# Swapping side chains in an antibody against acyl carrier protein

The target was an acyl carrier protein from Bacillota: MEKKRIIEAIHEQVKAADFDDHGKAVLSMKDVADGQLIMDVLEELKSDTTFDFDFDLDKMELTVHNPEDDLDGFIRRHPSPQKCK

The starting binder was an antibody Fv: VH: EVQLVESGGGLVQPGGSLRLSCAASGFDVLIHTIHWVRQAPGKGLEWVASINDFFGKTSYADSVKGRFTISADTSKNTAYLQMNSLRAEDTAVYYCARTGTRKEYGGGYSRALFYWGQGTLVTVSS VL: DIQMTQSPSSLSASVGDRVTITCRASQSVVILLAWYQQKPGKAPKLLIYSASYLQSGVPSRFSGSRSGTDFTLTISSLQPEDFATYYCQQGYSYPFTFGQGTKVEIK

Predicted complex (target, then binder):
């Protein structure tokens, strides 16, 4: 199973999504892949980007934040970067 | 080993068109914001445009809006800057750049430009 | 648009000097302020992000600070390789904007 295919499937849903006034959209993951595989991909993607993802495994629902639509809210949810020491 | 390599610069007459390429390696263009920044000879840095292909978002400086188009081709892992109706004041070295990741910031959010290409020169001259 | 006013435009300093460059934003950018170093014929290099965080591989003699909309880049002991042009950049609001640059020269 390939990480790229899951990312592309999420991207296709993001392109079609209705984002709210806070830059959030809720996407169904039921037909994308196994729930644990989705969680594994999202943890890696979250580390490798600045995107904000919250996955509800029981509902198979992914909440995605578009940081360009709610920058102040995004900064509050993600405090200042820690120094690397 | 993140790398960005610009190409497509050259000499063009006013009113002409040119397409710049930003070939990316070591990361996926789809999931990062790519920027174009230019520098006229002997002058400072000017932000030109950005693309976040994952969210379908683009932004432009007022000086280029309506004339320049940023795009990405994820199958080639490359971003583009289509420049139309070129003017003498568009003469510059054009850099592409990428923002950092959560790993690189240690958490949180920053729109600093962590990686830069070496630039490609565009000269607009009659 | 947020203007970034950088000062001085140039300065001369000796190796070992403490150098301070300032940048003022015309409105709040929170902490979304970066500092870059650029040498002739080269791309800019990120030094400081989020006002005060040192980029990996940048010497510890570089530091950044913030007081409201006033930002400072400090080089605690100038080295020969630090003679360059420095730019601040706000990343809070599109269009992103840079200061006009500060050229740091020997003597």

Numbering runs sequentially along each chain. Binder residues are marked heavy or light, and all others belong to the target. Every structure and binding effect here was inferred by computation, not observed.

At the site, heavy CDRs 1 and 2 faced a largely hydrophobic target patch around His11, Val14, Leu45 and Phe51. Heavy CDR3 followed Lys46 to Phe51 and reached the helix carrying Leu71. The light chain met that helix and the tail from Ser80 to Lys83, and both chains approached the acidic loop at Glu68. Each mutant was compared with the incumbent, the best design so far.

## 1. Light Y92N

Light Tyr92, in CDR3, lay against target Leu71 and hydrogen-bonded to Asp72. The swap was predicted to be damaging, and the starting design stayed. The mutant could not be placed reliably, but asparagine was probably too small and polar to cover Leu71.

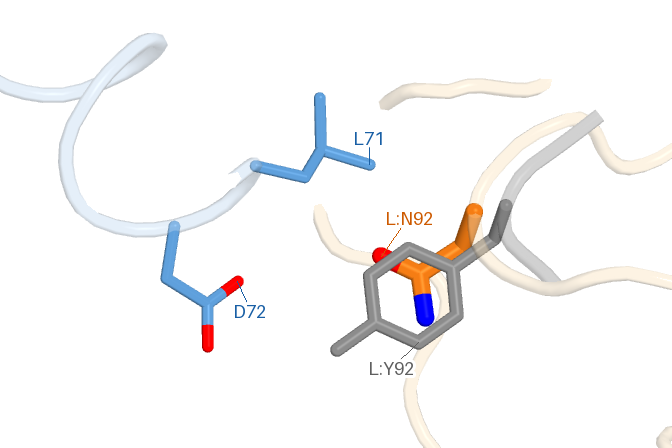
Light Y92N beside target Leu71 and Asp72, with the old side chain gray, the new one orange and target residues blue. In every panel, a dashed line is a polar contact in that particular model; the description keeps to bonds found in a majority of the models.

## 2. Heavy I31L

Heavy Ile31, in CDR1, touched target Leu45 and Thr49. Leucine came out ahead in the prediction, making this mutant the incumbent. It now met target Ile7 and Phe51, while light-chain contacts with Ile75 and Ser80 dropped away. Moving the side-chain branch outward may have improved the fit to the hydrophobic patch.

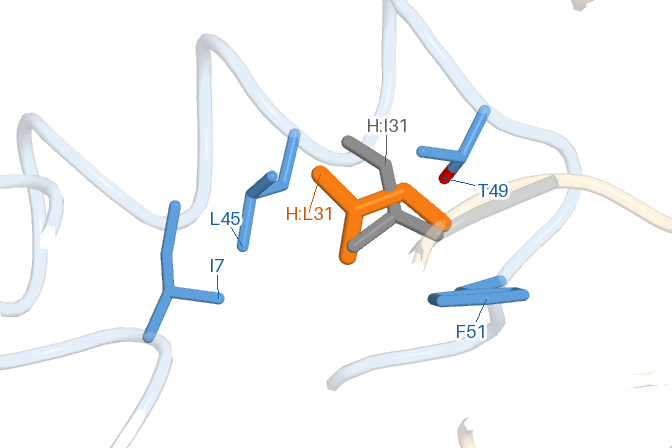
Heavy I31L with target Ile7, Leu45, Thr49 and Phe51.

## 3. Light S52D

Light Ser52, in CDR2, had no consistent target partner. Predicted binding was essentially unchanged, so the swap was not kept. Aspartate formed a salt bridge and a backbone hydrogen bond with target Lys83. An ion pair on a presumably exposed tail may barely repay the cost of displacing water.

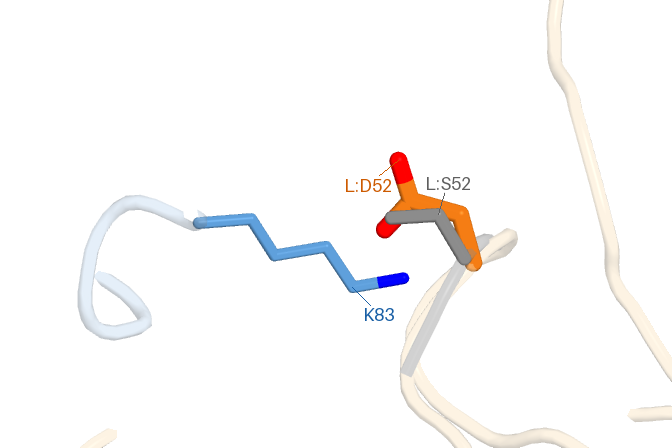
Light S52D with target Lys83.

## 4. Heavy F54V

Heavy Phe54, in CDR2, nestled among target Ile10, His11, Val14 and Phe51. The result was a large predicted loss, and the incumbent stood. No dependable bound structure emerged; valine probably could not span the space between the helix and target Phe51.

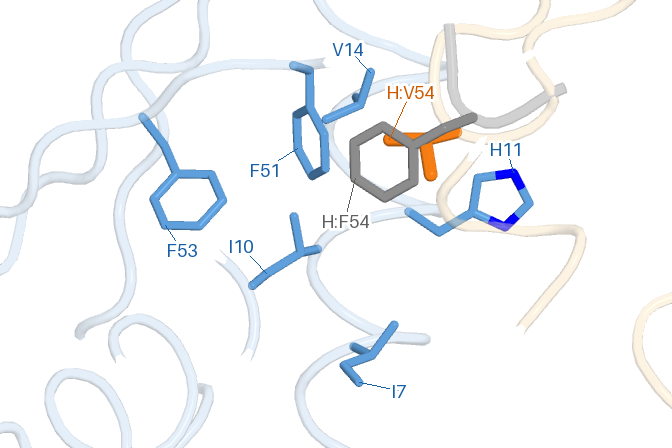
Heavy F54V among target Ile10, His11, Val14 and Phe51.

## 5. Heavy T33E/K57R/Y109D

Heavy Thr33 grazed target Glu68, heavy Lys57 paired with Asp69, and heavy Tyr109 touched Thr50, Pro67, Leu71 and Phe74. The trio was predicted to be tolerated, without benefit, and was set aside.

Heavy Arg57 kept the salt bridge and added contact with target Glu68, while heavy Asp109 retained only Phe74. Heavy Glu33 put a like charge beside Glu68, which lost its salt bridge to heavy Arg111. Gains and losses may have cancelled, or these contacts may have mattered little.

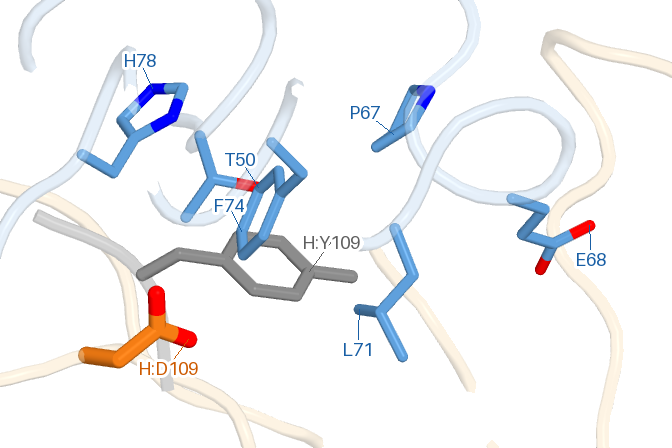
Heavy Y109D with target Thr50, Pro67, Leu71 and Phe74.

## 6. Heavy T101H and light L54Q/Y94K

Heavy Thr101 rested on target Asp48 and Thr49, light Tyr94 touched Glu68, and light Leu54 had no regular partner. Predicted binding was much weaker, and the mutant was dropped. Its placement was uncertain. Histidine may have crowded the target or lysine removed a useful ring, but no single swap could be blamed.

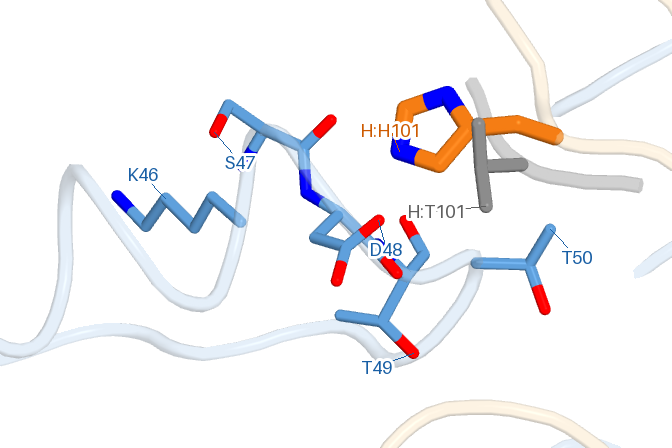
Heavy T101H beside target Lys46 through Thr50.

## 7. Heavy Y105L/S110A and light L32I

In CDR3, heavy Tyr105 touched target Thr50 and heavy Ser110 made no lasting contact; light Leu32, in CDR1, met Leu71. Together the swaps were expected to enhance affinity, and all entered the incumbent.

Heavy Ala110 took up the Thr50 contact, heavy Leu105 had no steady partner, and light Ile32 stayed on Leu71. Heavy Asn52 and heavy Lys57 gained contact with Glu68, and heavy Tyr109 traded Thr50 for Ile75, although contacts with target Ile7 and His65 were lost. The loops may have settled more comfortably, but the credit could not be divided.

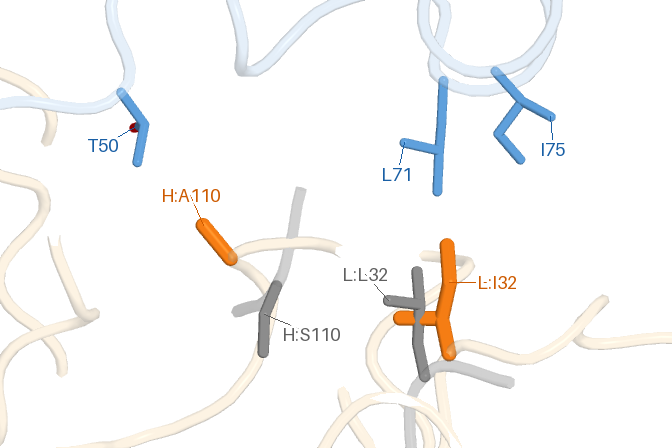
Light L32I and heavy S110A with target Thr50, Leu71 and Ile75.

## 8. Heavy F54V

In the new incumbent, heavy Phe54 touched target Ile10, His11, Val14, Phe51 and Phe53, and its backbone hydrogen-bonded to His11. Valine was again predicted to be severely damaging and was rejected. With no reliable complex to inspect, the likeliest explanation remained an underfilled pocket.

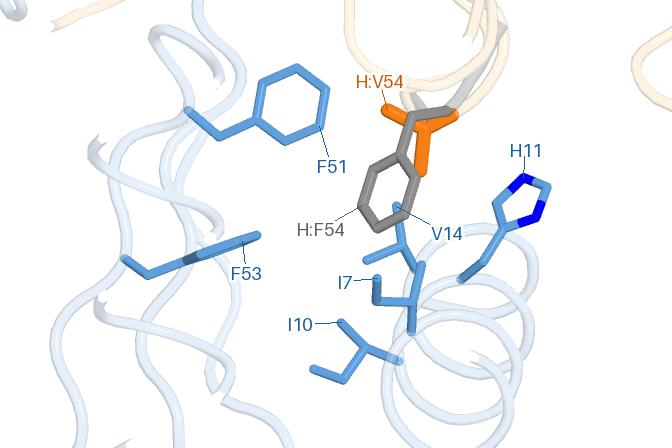
Heavy F54V overlaid on the earlier design's pose, with target His11, Val14, Phe51 and Phe53.

## 9. Heavy F54W and light V30I/Y94R

Heavy Phe54 occupied its pocket, light Val30 touched target Ile75, and light Tyr94 hydrogen-bonded to Glu68. This mutant came out far behind in the prediction and was discarded.

Heavy Trp54 kept the pocket contacts and added target Ile7, light Arg94 formed a salt bridge with Glu68, and light Ile30 only skimmed Asp72 and Ile75. Light Ile32 lost Leu71. These contacts did not explain so large a drop; tryptophan may have strained the pocket, but it was never tested alone.

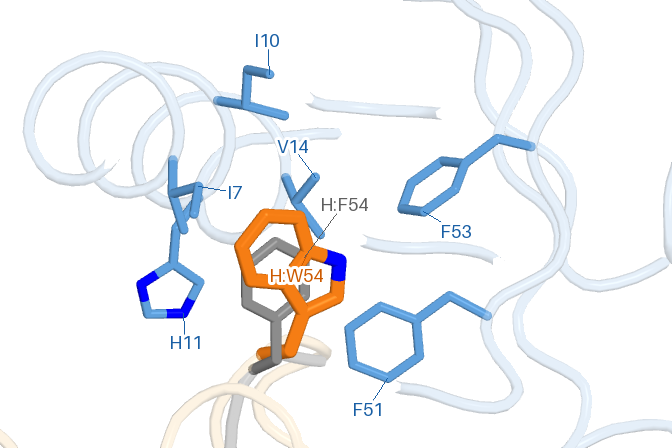
Heavy F54W with target Ile7, His11, Val14 and Phe51.

## 10. Heavy L30M

Heavy Leu30, in CDR1, leaned on target His11. The prediction was level, leaving the incumbent in place. Methionine made the same contact, suggesting that either nonpolar side chain served.

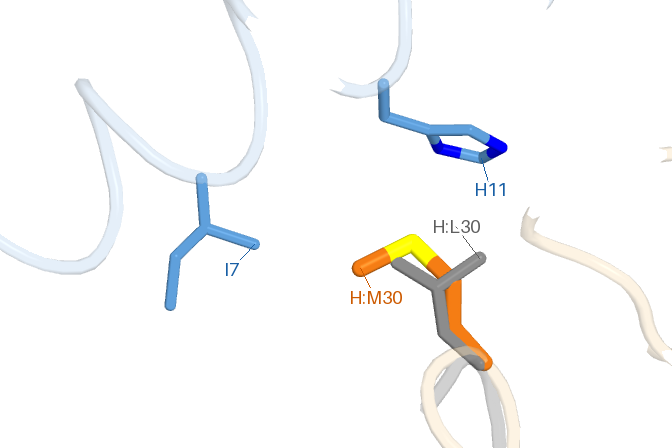
Heavy L30M with target Ile7 and His11.

## 11. Heavy F54K/L105W/R111I

Heavy Phe54 filled the hydrophobic pocket, heavy Leu105 lacked a stable contact, and heavy Arg111 touched target Leu71 and hydrogen-bonded to the Pro67 backbone. The combination was expected to reduce affinity sharply and was not adopted. No trustworthy binding geometry resulted. Burying lysine's charge was a plausible cause, though the other swaps could have contributed.

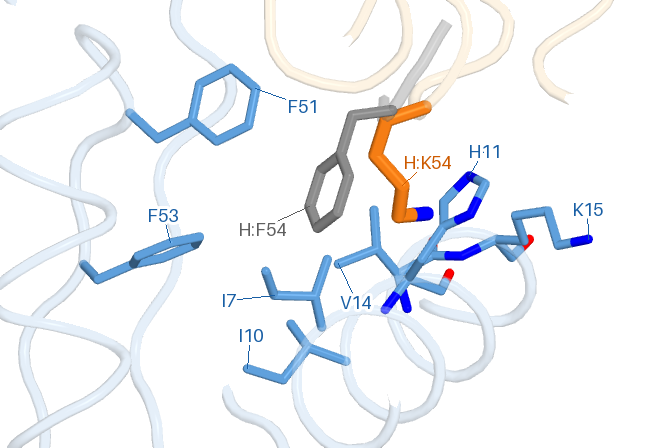
Heavy F54K overlaid on the earlier design's pose, with target His11, Val14, Lys15 and Phe51.

## 12. Heavy F54L

The ring of heavy Phe54 lay between the helix bearing target Val14 and target Phe51 and Phe53. Leucine brought a large predicted loss, so phenylalanine stayed. The mutant's position on the target was unresolved. Hydrophobicity alone was apparently insufficient, and the pocket probably favored the size and flatness of a phenyl ring.

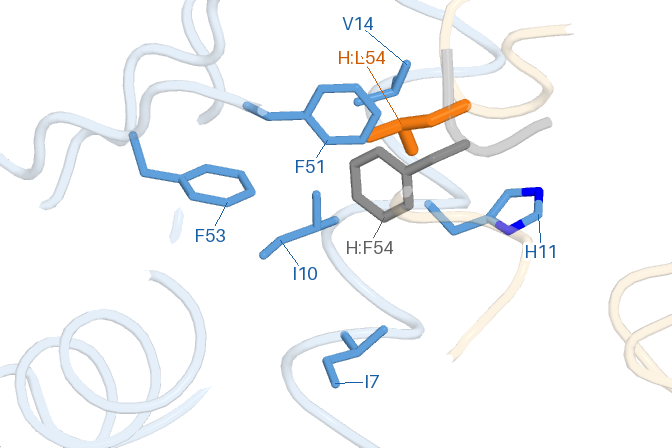
Heavy F54L with target Ile10, Val14, Phe51 and Phe53.

## 13. Light Y92F

Light Tyr92 now contacted target Leu71, Asp72 and Ile75, with a hydrogen bond to Asp72. Removing its hydroxyl was predicted to be tolerated, but the incumbent was not displaced. Phenylalanine kept Leu71 and Ile75 and gave up Asp72. Set beside the predicted loss with asparagine, this suggested that the ring mattered more than the hydrogen bond.

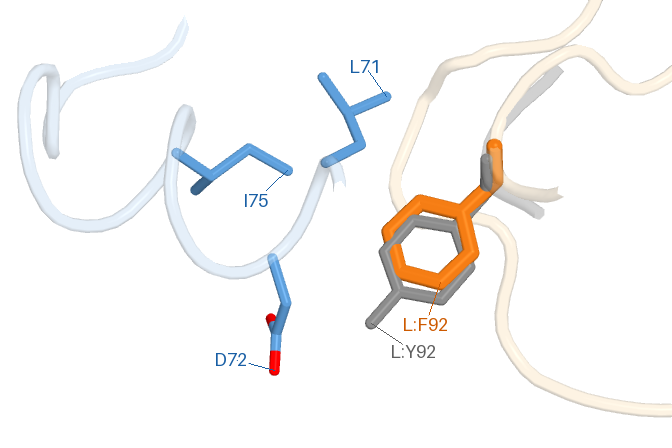
Light Y92F with target Leu71, Asp72 and Ile75.

## 14. Heavy D53P

Heavy Asp53, in CDR2, only brushed target His11. Predicted binding was stronger with proline, which joined the incumbent. Its contact was just as marginal, so the contacts offered no explanation. Proline may have stiffened the loop presenting heavy Phe54, or removing a charge near the hydrophobic patch may have helped.

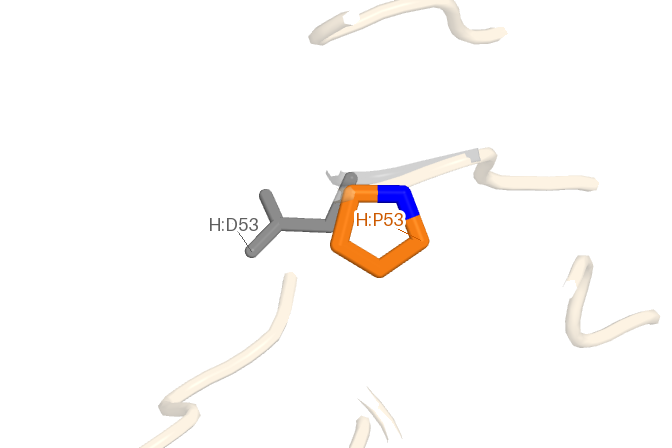
Heavy D53P, with no target residue near enough to be drawn.

## 15. Heavy Y109S and light Y53N/Y94F

Heavy Tyr109 lay against target Phe74, Ile75 and Ser80 and hydrogen-bonded to the His78 and Ser80 backbone. Light Tyr53 hydrogen-bonded to Ser80, and light Tyr94 to Glu68. The mutant came out behind in the prediction and was not kept.

Heavy Ser109 reached only Phe74, light Asn53 grazed Pro81 and Gln82, and light Phe94 touched Glu68 without the hydrogen bond. The combined loss of polar contacts may have been responsible, since an earlier mutant lacking heavy Tyr109 had held level.

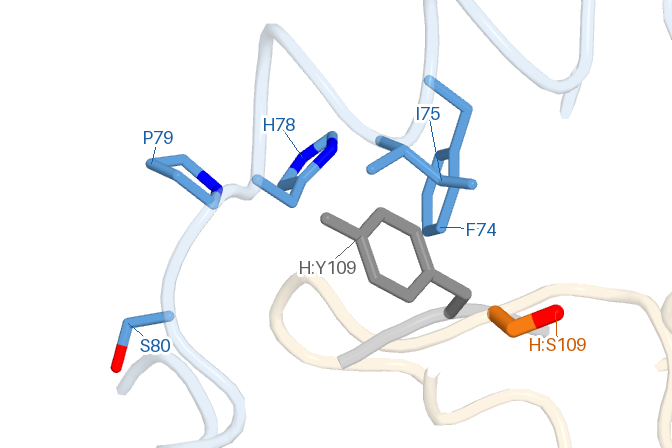
Heavy Y109S with target Phe74, Ile75, His78 and Ser80.

## 16. Light S52D

Light Ser52 now made glancing contact with target Lys83. The swap again left predicted affinity about the same and was passed over. Aspartate touched Lys83 and made a backbone hydrogen bond, this time without a salt bridge. This end of the tail appeared to offer little reward.

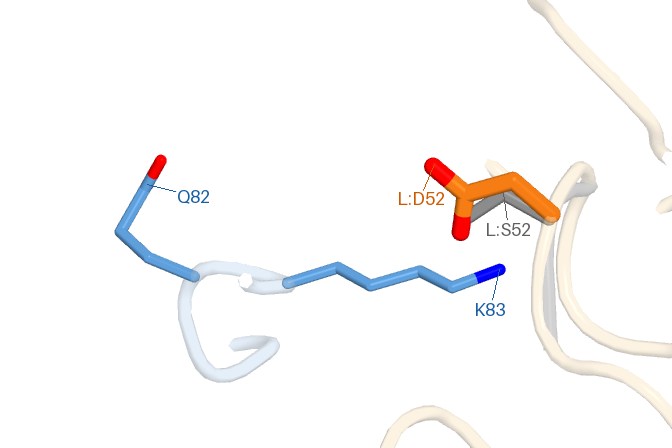
Light S52D with target Gln82 and Lys83.

## 17. Heavy T33D

Heavy Thr33, in CDR1, hydrogen-bonded to target Glu68. Aspartate was predicted to be neutral, and the incumbent remained. The new residue had no persistent contact, and light Tyr94 also lost its hydrogen bond to Glu68. Those bonds were probably worth little, consistent with the earlier tolerance of heavy Glu33.

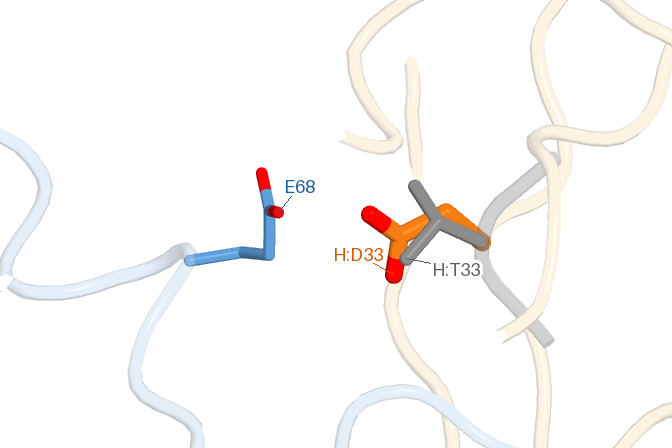
Heavy T33D with target Glu68.

## 18. Heavy L31F/T33S/K103L

Heavy Leu31 touched target Leu45 and Phe51, and heavy Thr33 hydrogen-bonded to Glu68. Heavy Lys103 made a backbone-to-backbone hydrogen bond with Ser47 and a salt bridge with Asp48. The set was predicted to be very damaging and was rejected.

Heavy Phe31 added target Ile7 and Thr49, and heavy Ser33 kept its hydrogen bond, but heavy Leu103 lost both polar links and scarcely reached Ser47. Losing that anchor was a likely cause, although crowding by the new ring could not be excluded.

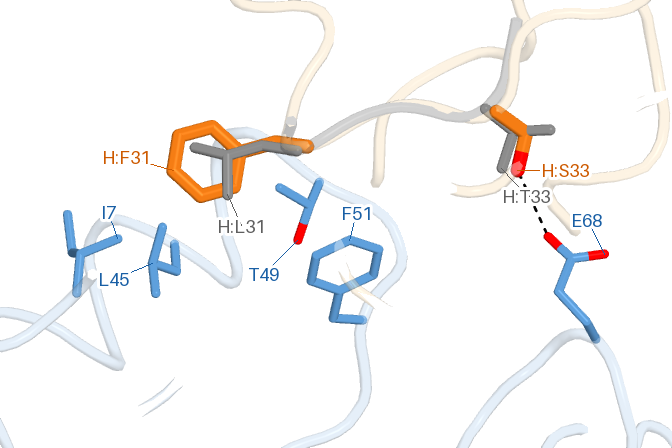
Heavy L31F/T33S with target Ile7, Leu45, Thr49, Phe51 and Glu68.

## The resulting design and the target's preferences

The best design carried heavy I31L/D53P/Y105L/S110A and light L32I, and its predicted binding was far stronger than at the start, with a confidently modelled interface.

Its sequence was: VH: EVQLVESGGGLVQPGGSLRLSCAASGFDVLLHTIHWVRQAPGKGLEWVASINPFFGKTSYADSVKGRFTISADTSKNTAYLQMNSLRAEDTAVYYCARTGTRKELGGGYARALFYWGQGTLVTVSS VL: DIQMTQSPSSLSASVGDRVTITCRASQSVVIILAWYQQKPGKAPKLLIYSASYLQSGVPSRFSGSRSGTDFTLTISSLQPEDFATYYCQQGYSYPFTFGQGTKVEIK

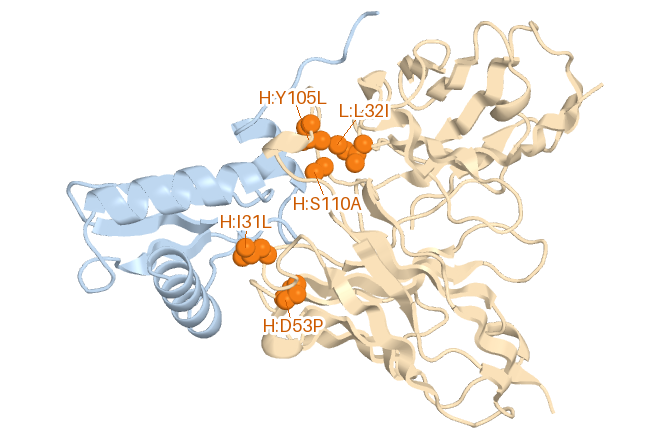
The final complex, with the target pale blue, the binder pale orange and side chains changed from the start as orange spheres.

Most clearly, the predictions favored phenylalanine at heavy 54, in the pocket formed by target Ile10, His11, Val14, Phe51 and Phe53. Nearby they preferred leucine at heavy 31 and proline at heavy 53. Over target Leu71 they favored an aromatic ring at light 92, with the hydroxyl optional. Heavy Leu105, heavy Ala110 and light Ile32 were supported only as a set.

The modelled interface also rested on heavy Phe55 against target Val14, Phe19 and Val64, heavy Arg102 along the target backbone near Thr50, and heavy Lys103 opposite Asp48. None was varied alone, so their importance was inferred mainly from contacts.

The predictions argued against aliphatic replacements at heavy 54 and a small polar residue at light 92. More tentatively, since the swaps came in groups, they disfavored tryptophan or lysine at heavy 54, leucine at heavy 103 and a positive charge at light 94. Extra contacts with target Lys83 brought no predicted gain.